Designing a minibinder against a JAB domain-containing protein

The starting design is an 83-residue minibinder with both strands and helices, and the model cannot place it on its target with any confidence. That target is a JAB domain-containing protein from Chryseobacterium gallinarum, possibly just one domain of it. All structures and outcomes here come from prediction, and none has been measured in an experiment.

Target sequence: MYGGTATFLIESNKKDAQTIFKFMARNTNVEFGLNEYQFKEGKASIISTNHESNVDTAQAWFNYSFYGKGKDLKILDNWHSHPNATDLKEFKPSGCNSDGTPNDYTGDRQYYKYLKESNGAGLPQYFNIYGTKVKSTVQYNDQVMKKIKKL

Starting binder: MVKLKLILEDKEFNVSMFDEQYESYVEEYKGLSPEESIEKLKKENPDKPILLKFITEDGGELYIPAELVLNGKAQIGDIPINQ

Co-folded model of the target and the binder:
Amino acid sequence: MYGGTATFLIESNKKDAQTIFKFMARNTNVEFGLNEYQFKEGKASIISTNHESNVDTAQAWFNYSFYGKGKDLKILDNWHSHPNATDLKEFKPSGCNSDGTPNDYTGDRQYYKYLKESNGAGLPQYFNIYGTKVKSTVQYNDQVMKKIKKL
Amino acid sequence: MVKLKLILEDKEFNVSMFDEQYESYVEEYKGLSPEESIEKLKKENPDKPILLKFITEDGGELYIPAELVLNGKAQIGDIPINQ
Repeated sequence: MYGGTATFLIESNKKDAQTIFKFMARNTNVEFGLNEYQFKEGKASIISTNHESNVDTAQAWFNYSFYGKGKDLKILDNWHSHPNATDLKEFKPSGCNSDGTPNDYTGDRQYYKYLKESNGAGLPQYFNIYGTKVKSTVQYNDQVMKKIKKL
Repeated sequence: MVKLKLILEDKEFNVSMFDEQYESYVEEYKGLSPEESIEKLKKENPDKPILLKFITEDGGELYIPAELVLNGKAQIGDIPINQ
């Protein structure tokens, strides 16, 4: 419970979860995560936050809340928000070197790598970042960052 | 539990609040304008948001900062909060 003061929602309707995630991300100044999981009995979407500038506690909540649902758990979708970026130059996953290439040792890209090594068959090819003020998304994994898309 | 409609971005969600939280929230801001309520909230809680906890139809927990309800960005239907 006190795994970093995470706030969460469990919602079976993905569109409802996306609506709530976008609302929270646009109307606060902290990061939120949205994950869709496949488990043996179905799918669920989870929104989380630690009310700070990071959201890694979404994965910790996943470990505690879905651990007993068996080994079939898969991450179907992974999003987090960047509430404070006002410039497209600032809108990228963490874990980039100064020249923009991947940094395998820190940040969002290292987190993807950790999950891939821990749960490889159960990961999407890319994770996503929603930039609320720049109204854009960017996709990334441990190897690449894809071009920023305007929303 | 108090059953409510929570309105976000024009979409309605059926939610519930625990009786004690709902009663405390209503009493805390009873008789205050939206502007007065937000000023009181910020004065008493300058460093962190106060969260309202809702239970969704699926049994999940949803936390909304009270400021977003008091300023009307999130709306609770059929409940007089700042009347």

Each variant carries one or more swaps in the binder and is compared with the parent, the best design up to that point.

1. What happens with E9K+K73R? Both binder residues lie in loops, and with the parent's placement uncertain, neither has a known partner. Prediction: the pair is computed to be unfavorable and is dropped. One swap reverses a charge and the other preserves one, but the variant has no reliable placement either, so contacts cannot say which matters.

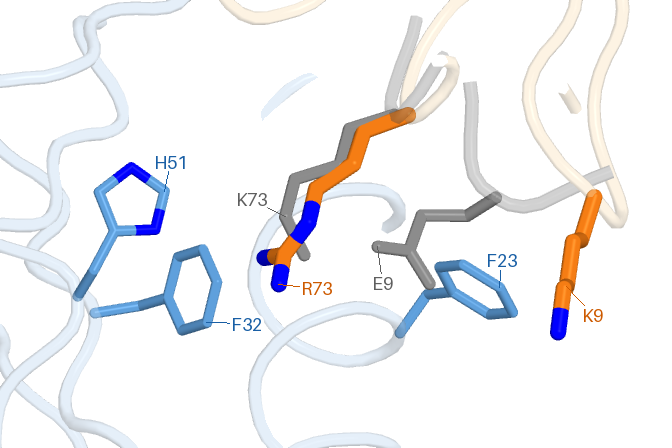
E9K+K73R near target F23, F32 and H51, with the parent overlaid on the variant; close-ups show old side chains in gray, new ones in orange and target residues in blue. In every panel, a dashed line is a polar contact in that particular model; some don't hold up in repeat predictions, and the text doesn't count them.

2. What does Y63R do? It replaces an aromatic residue in the binder's fourth strand, with no established contacts, by a long, positively charged one. Prediction: the effect is about neutral, and the parent stays. The model remains unsure where the binder sits.

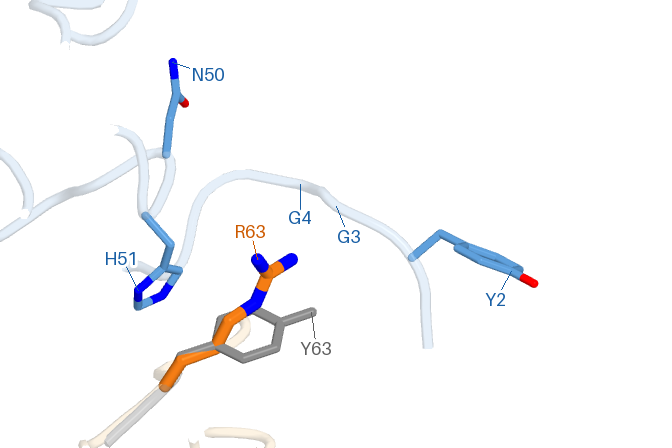
Y63R near target Y2, G3, G4, N50 and H51, with the parent overlaid on the variant.

3. How does T56D fare? Binder T56, in the third strand, has no dependable partner in this parent. Prediction: the swap is predicted to impair binding and is discarded. No trustworthy interface emerges. Threonine's branched side chain suits strands and aspartate generally does not, which may contribute.

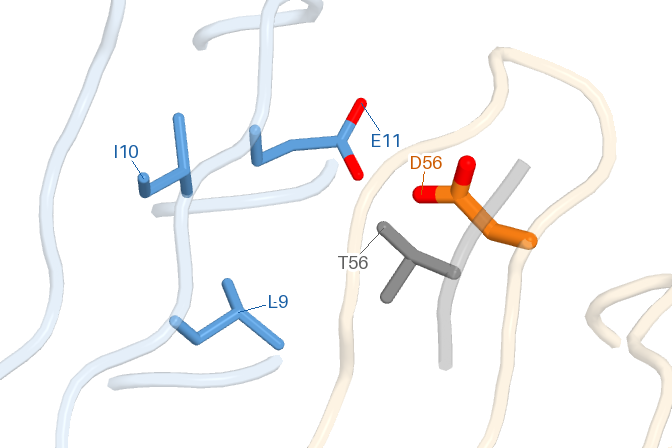
T56D with target L9, I10 and E11.

4. And T56E? This puts a longer acidic side chain in place of the same threonine. Prediction: the predicted effect is negative, so T56 stays. The binder's position is still unresolved. Both acids add negative charge and remove threonine's branching, and either change could be the cost.

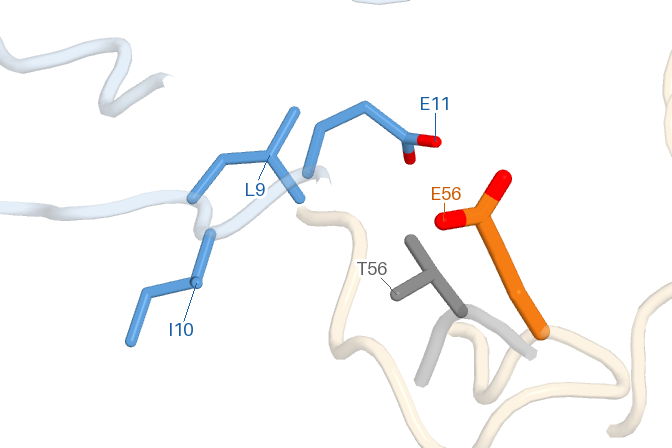
T56E with target L9, I10 and E11.

5. What comes of E61A? It trims an acidic residue in the binder's fourth strand, with no known contacts, to a methyl group. Prediction: the swap is computed to be unfavorable and is not kept. With neither design placed reliably, the interface offers no explanation.

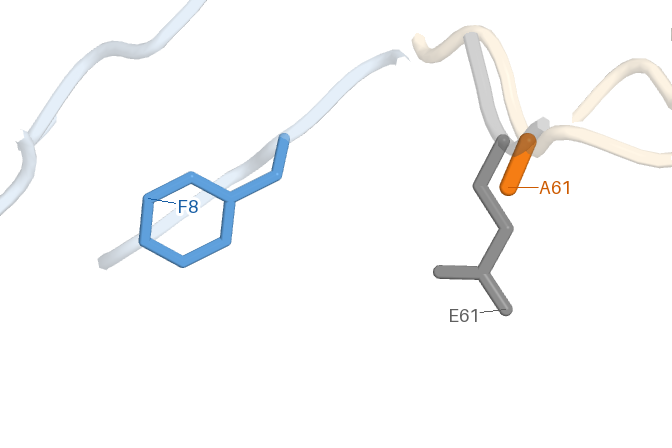
E61A beside target F8.

6. What about G60E, next door? Binder G60 has no side chain and no established contact. Prediction: this is predicted to impair binding, and the starting design remains the parent. The placement stays uncertain. Glycine allows backbone angles that glutamate finds difficult, so local strain is one possible cause.

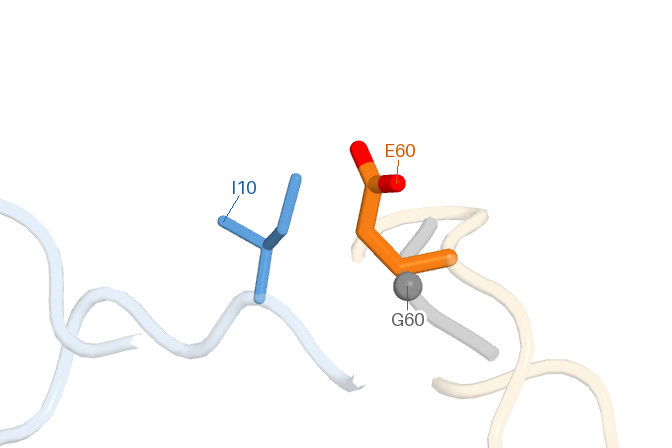
G60E beside target I10.

7. How does P49S+Y63R compare? It joins a proline-to-serine swap in a binder loop to the arginine from variant 2, and neither old residue has a known partner. Prediction: the pair is predicted to improve binding greatly and becomes the parent. The binder now has a well-defined position. Its S49 rests against target Y2, while its R63 hydrogen-bonds to the backbone of target T7 and pairs backbone to backbone with target F8, as neighboring strands do in a sheet. Y63R alone changed little, so P49S appears necessary, perhaps because it loosens the loop. Whether serine would suffice without arginine is untested.

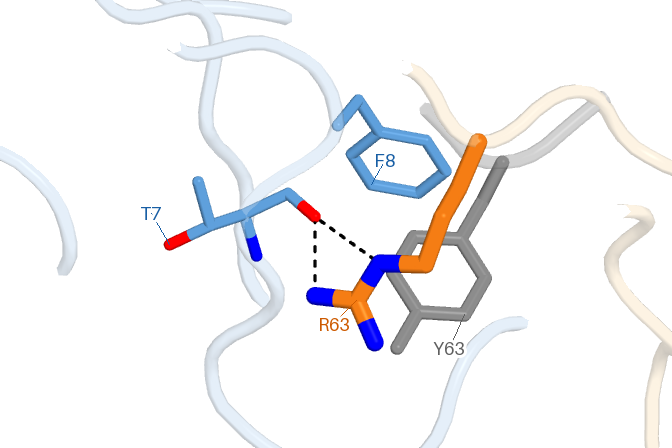
Y63R with target T7 and F8.

8. What is the effect of K11Y? Binder K11, in the second strand, lies against T19 on a target helix. Prediction: the swap is computed to be strongly unfavorable and is rejected. The model can no longer place the binder reliably. A rigid ring may fit poorly where a flexible lysine lay, or the lost positive charge may matter.

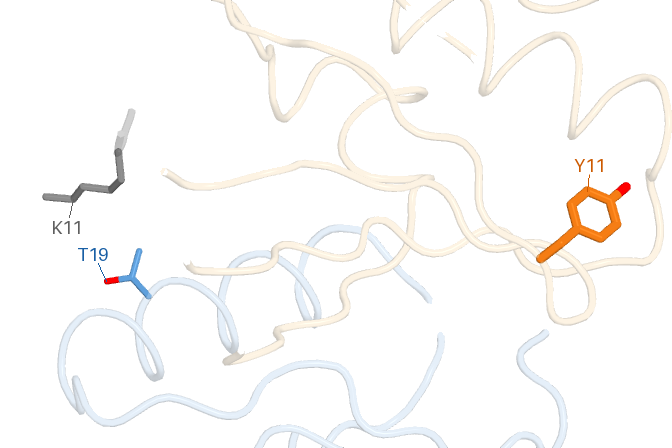
K11Y beside target T19, with the variant overlaid on the parent's pose.

9. What follows from L8P+S49F? Binder L8, in the first strand, nestles against target I20 and F23, and binder S49 touches target Y2. Prediction: the predicted effect is strongly negative, and both swaps are dropped. The defined placement is lost. Proline removes a backbone hydrogen-bond donor from a strand, and phenylalanine adds bulk to a loop, so either could be responsible.

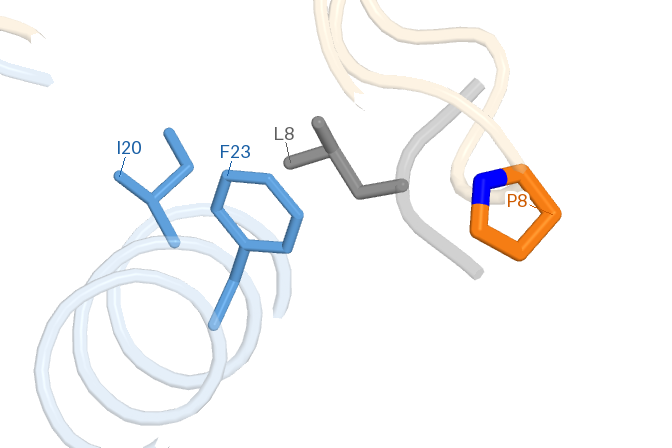
L8P with target I20 and F23.

10. What does D58N change? Binder D58, in a loop, hydrogen-bonds to the side chain and backbone of target S12 and sits against target E11, which shares its negative charge. Prediction: the swap is predicted to improve binding and joins P49S and Y63R in the parent. N58 gives up the bonds to S12 but hydrogen-bonds to E11 and stays packed against it. Binder T56 also gains a hydrogen bond to target E11, and binder S49 gains contact with target M1. Asparagine has nearly aspartate's shape without its charge, so the likely benefit is that a repulsion becomes a hydrogen bond.

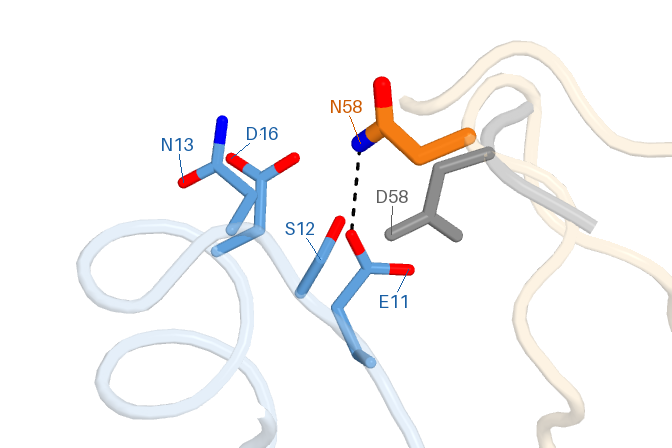
D58N with target E11, S12, N13 and D16.

11. How does T56N turn out? In this parent, binder T56 both touches and hydrogen-bonds to target E11. Prediction: the swap is predicted to impair binding severely and is discarded. The binder sits differently, and N56 has no consistent partner. Asparagine is uncharged, so added charge cannot explain every loss at this position. Aspartate, glutamate and asparagine all lack threonine's hydroxyl and strand-friendly branching, a more plausible common cause.

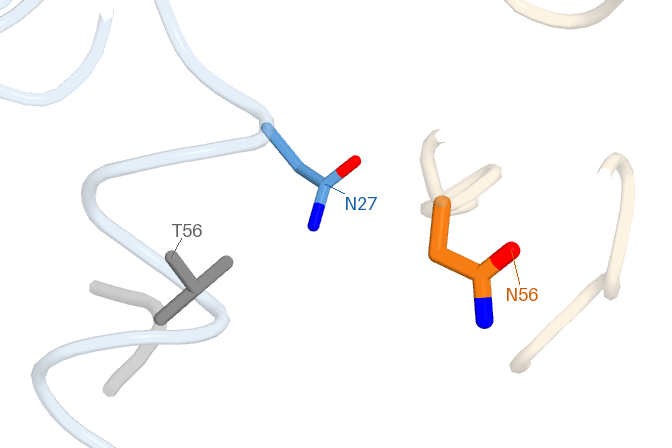
T56N near target N27, with the parent overlaid on the variant.

12. What about N58S? Binder N58 lies against target E11 and hydrogen-bonds to it, and serine is a smaller polar residue. Prediction: the swap is computed to be roughly neutral, so N58 stays. S58 retains the hydrogen bond without the packing. This suggests that being an uncharged donor matters more here than exact size.

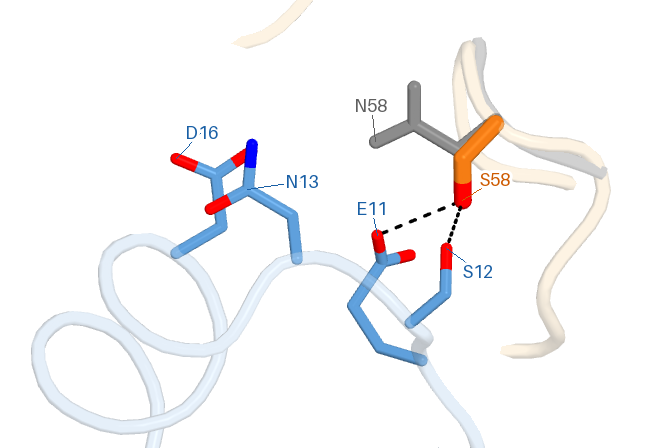
N58S with target E11, S12, N13 and D16.

13. What results from K11E+E61D? Binder K11 touches target T19, and binder E61 pairs through its backbone with target I10. Prediction: the predicted effect is negative by a wide margin, and neither swap is kept. No reliable placement remains. K11E puts an acid on the side facing the helix that carries target D16, while E61D puts a poor strand former in the pairing strand. Their effects cannot be separated.

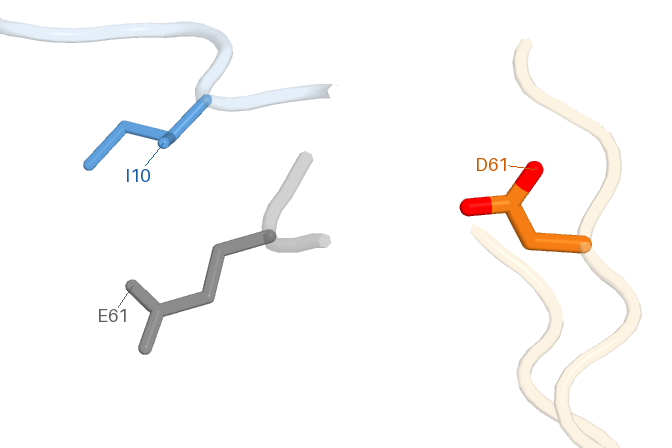
E61D beside target I10, with the variant overlaid on the parent's pose.

14. How does L8A+E9K fare? Binder L8 contacts target I20 and F23. Binder E9 leans on target F23, forms a salt bridge with target R26 and hydrogen-bonds to target N27. Prediction: the pair is computed to be highly unfavorable and is dropped. The binder moves, and neither new residue holds a lasting contact. Alanine gives up hydrophobic surface and lysine would repel R26, so both are plausible causes.

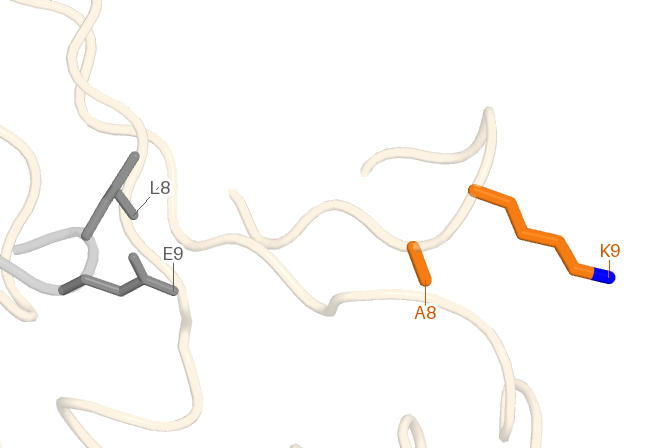
L8A+E9K with the parent overlaid on the variant and no target residue near enough to draw.

15. What does K73M do? Binder K73 lies against target F23 and N27, and methionine is of similar length but uncharged. Prediction: the swap is predicted to impair binding sharply, so K73 stays. The binder takes up another position, where M73 has no stable contact. Lysine forms no salt bridge with the target, but its charged tip may suit this partly polar spot or help hold the binder's loop in shape.

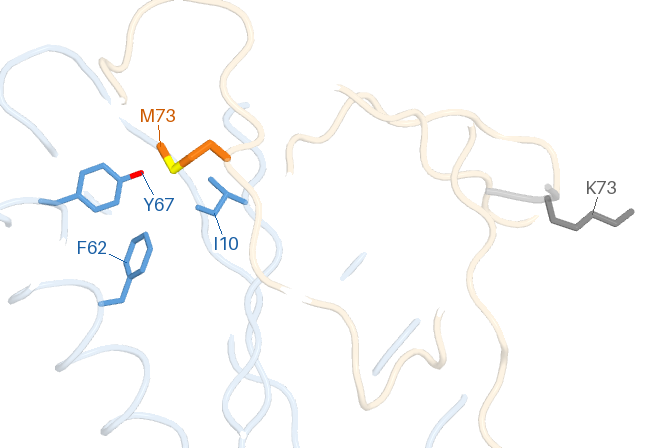
K73M near target I10, F62 and Y67, with the parent overlaid on the variant.

16. What happens with L8M? The binder's branched leucine, resting on target I20 and F23, becomes a longer, unbranched hydrophobic residue. Prediction: the predicted effect is strongly negative, and the swap is rejected. M8 still touches I20 and F23 and also reaches target M24, but the binder's placement changes. An extra contact need not mean a better fit. Leucine's particular shape probably matters, which would also agree with the variants carrying proline or alanine here.

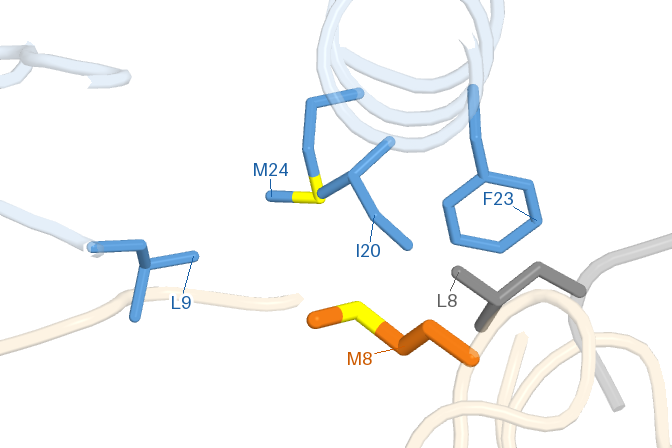
L8M with target L9, I20, F23 and M24.

17. What comes of P65Y? Binder P65, in the fourth strand, sits against target F8 and M24. Prediction: the swap is computed to be very unfavorable and is not kept. The binder shifts, leaving Y65 without a regular partner. Proline's compact ring probably fits a space too tight for tyrosine, and may also fix the backbone's shape.

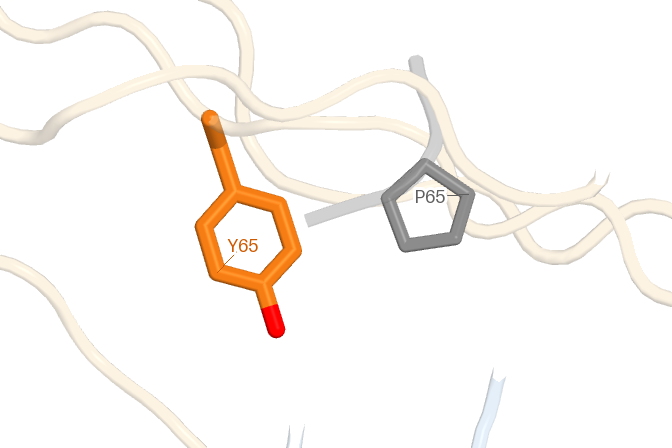
P65Y with the parent overlaid on the variant and no target residue near enough to draw.

18. How does L62F+R63L compare? Binder L62 packs against target L9 and I20, and binder R63 pairs through its backbone with target F8. Prediction: the pair is predicted to impair binding greatly and is discarded. The binder's position becomes uncertain. Phenylalanine may crowd the space between the target's strand and helix. Leucine could in principle keep the backbone pairing, but arginine's side chain may matter too, and this variant cannot distinguish the two causes.

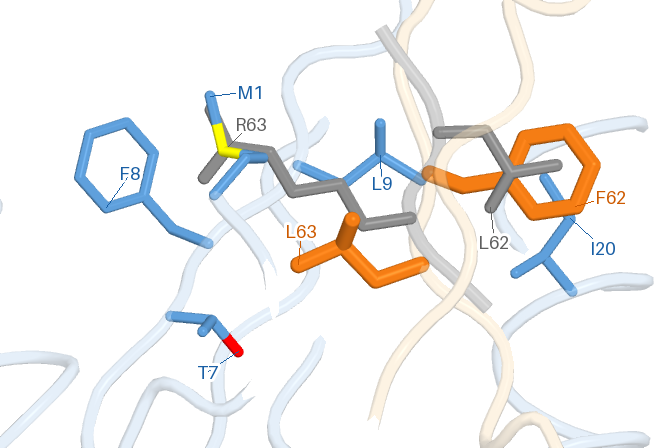
L62F+R63L with target M1, T7, F8, L9 and I20.

19. What is the effect of K73E? It reverses the charge of the binder lysine that touches target F23 and N27. Prediction: the predicted effect is large and negative, so the parent stays. The binder sits differently, with E73 touching F23 but not N27. As with methionine, the lost positive charge may be the cause. Arginine preserves that charge, but it was tried only alongside E9K in a design with no reliable placement, so its own effect is unknown.

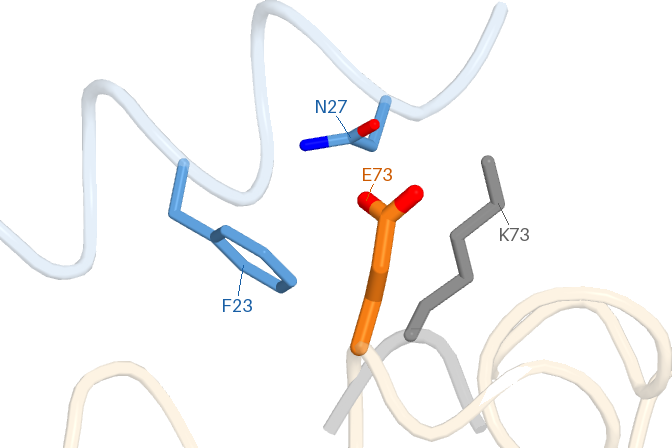
K73E with target F23 and N27.

The best design overall is variant 10, which carries P49S+D58N+Y63R. It is predicted to bind far better than the starting design, and its modelled interface is confident.

Final binder: MVKLKLILEDKEFNVSMFDEQYESYVEEYKGLSPEESIEKLKKENPDKSILLKFITENGGELRIPAELVLNGKAQIGDIPINQ

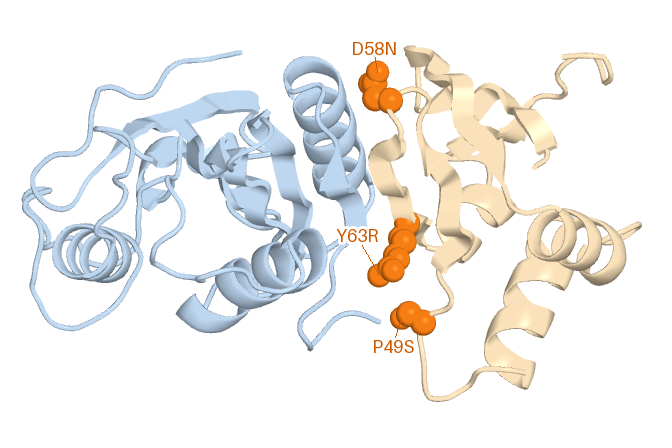
The final complex, with the target in pale blue, the binder in pale orange and the side chains that differ from the start as orange spheres.

So what does this target want from a binder? The predictions favor a strand that pairs with the target's own, binder E61 with target I10 and binder R63 with target F8, backed by close-fitting hydrophobic side chains. Binder L8, F13 and L62 cover target I20, binder L8, L68 and A74 gather around target F23, and binder L51 and P65 meet target F8. Among these side chains, single swaps support leucine at 8 and proline at 65, while F13, L51, L68 and A74 are untested.

Around that core, the predictions favor uncharged hydrogen-bond donors facing target E11: threonine at binder position 56, and asparagine or serine at 58. They also favor lysine at binder positions 11 and 73, and serine at 49, beside target M1 and Y2, in combination with R63. Binder E9 complements target R26 and N27, though it was never changed alone.

The predictions argue against an acid next to target E11, large rings at binder positions 11 and 65, and removing the positive charge at 73. They also counsel care with swaps that look mild, since even leucine to methionine at binder position 8 changes how the binder sits and carries a large predicted cost.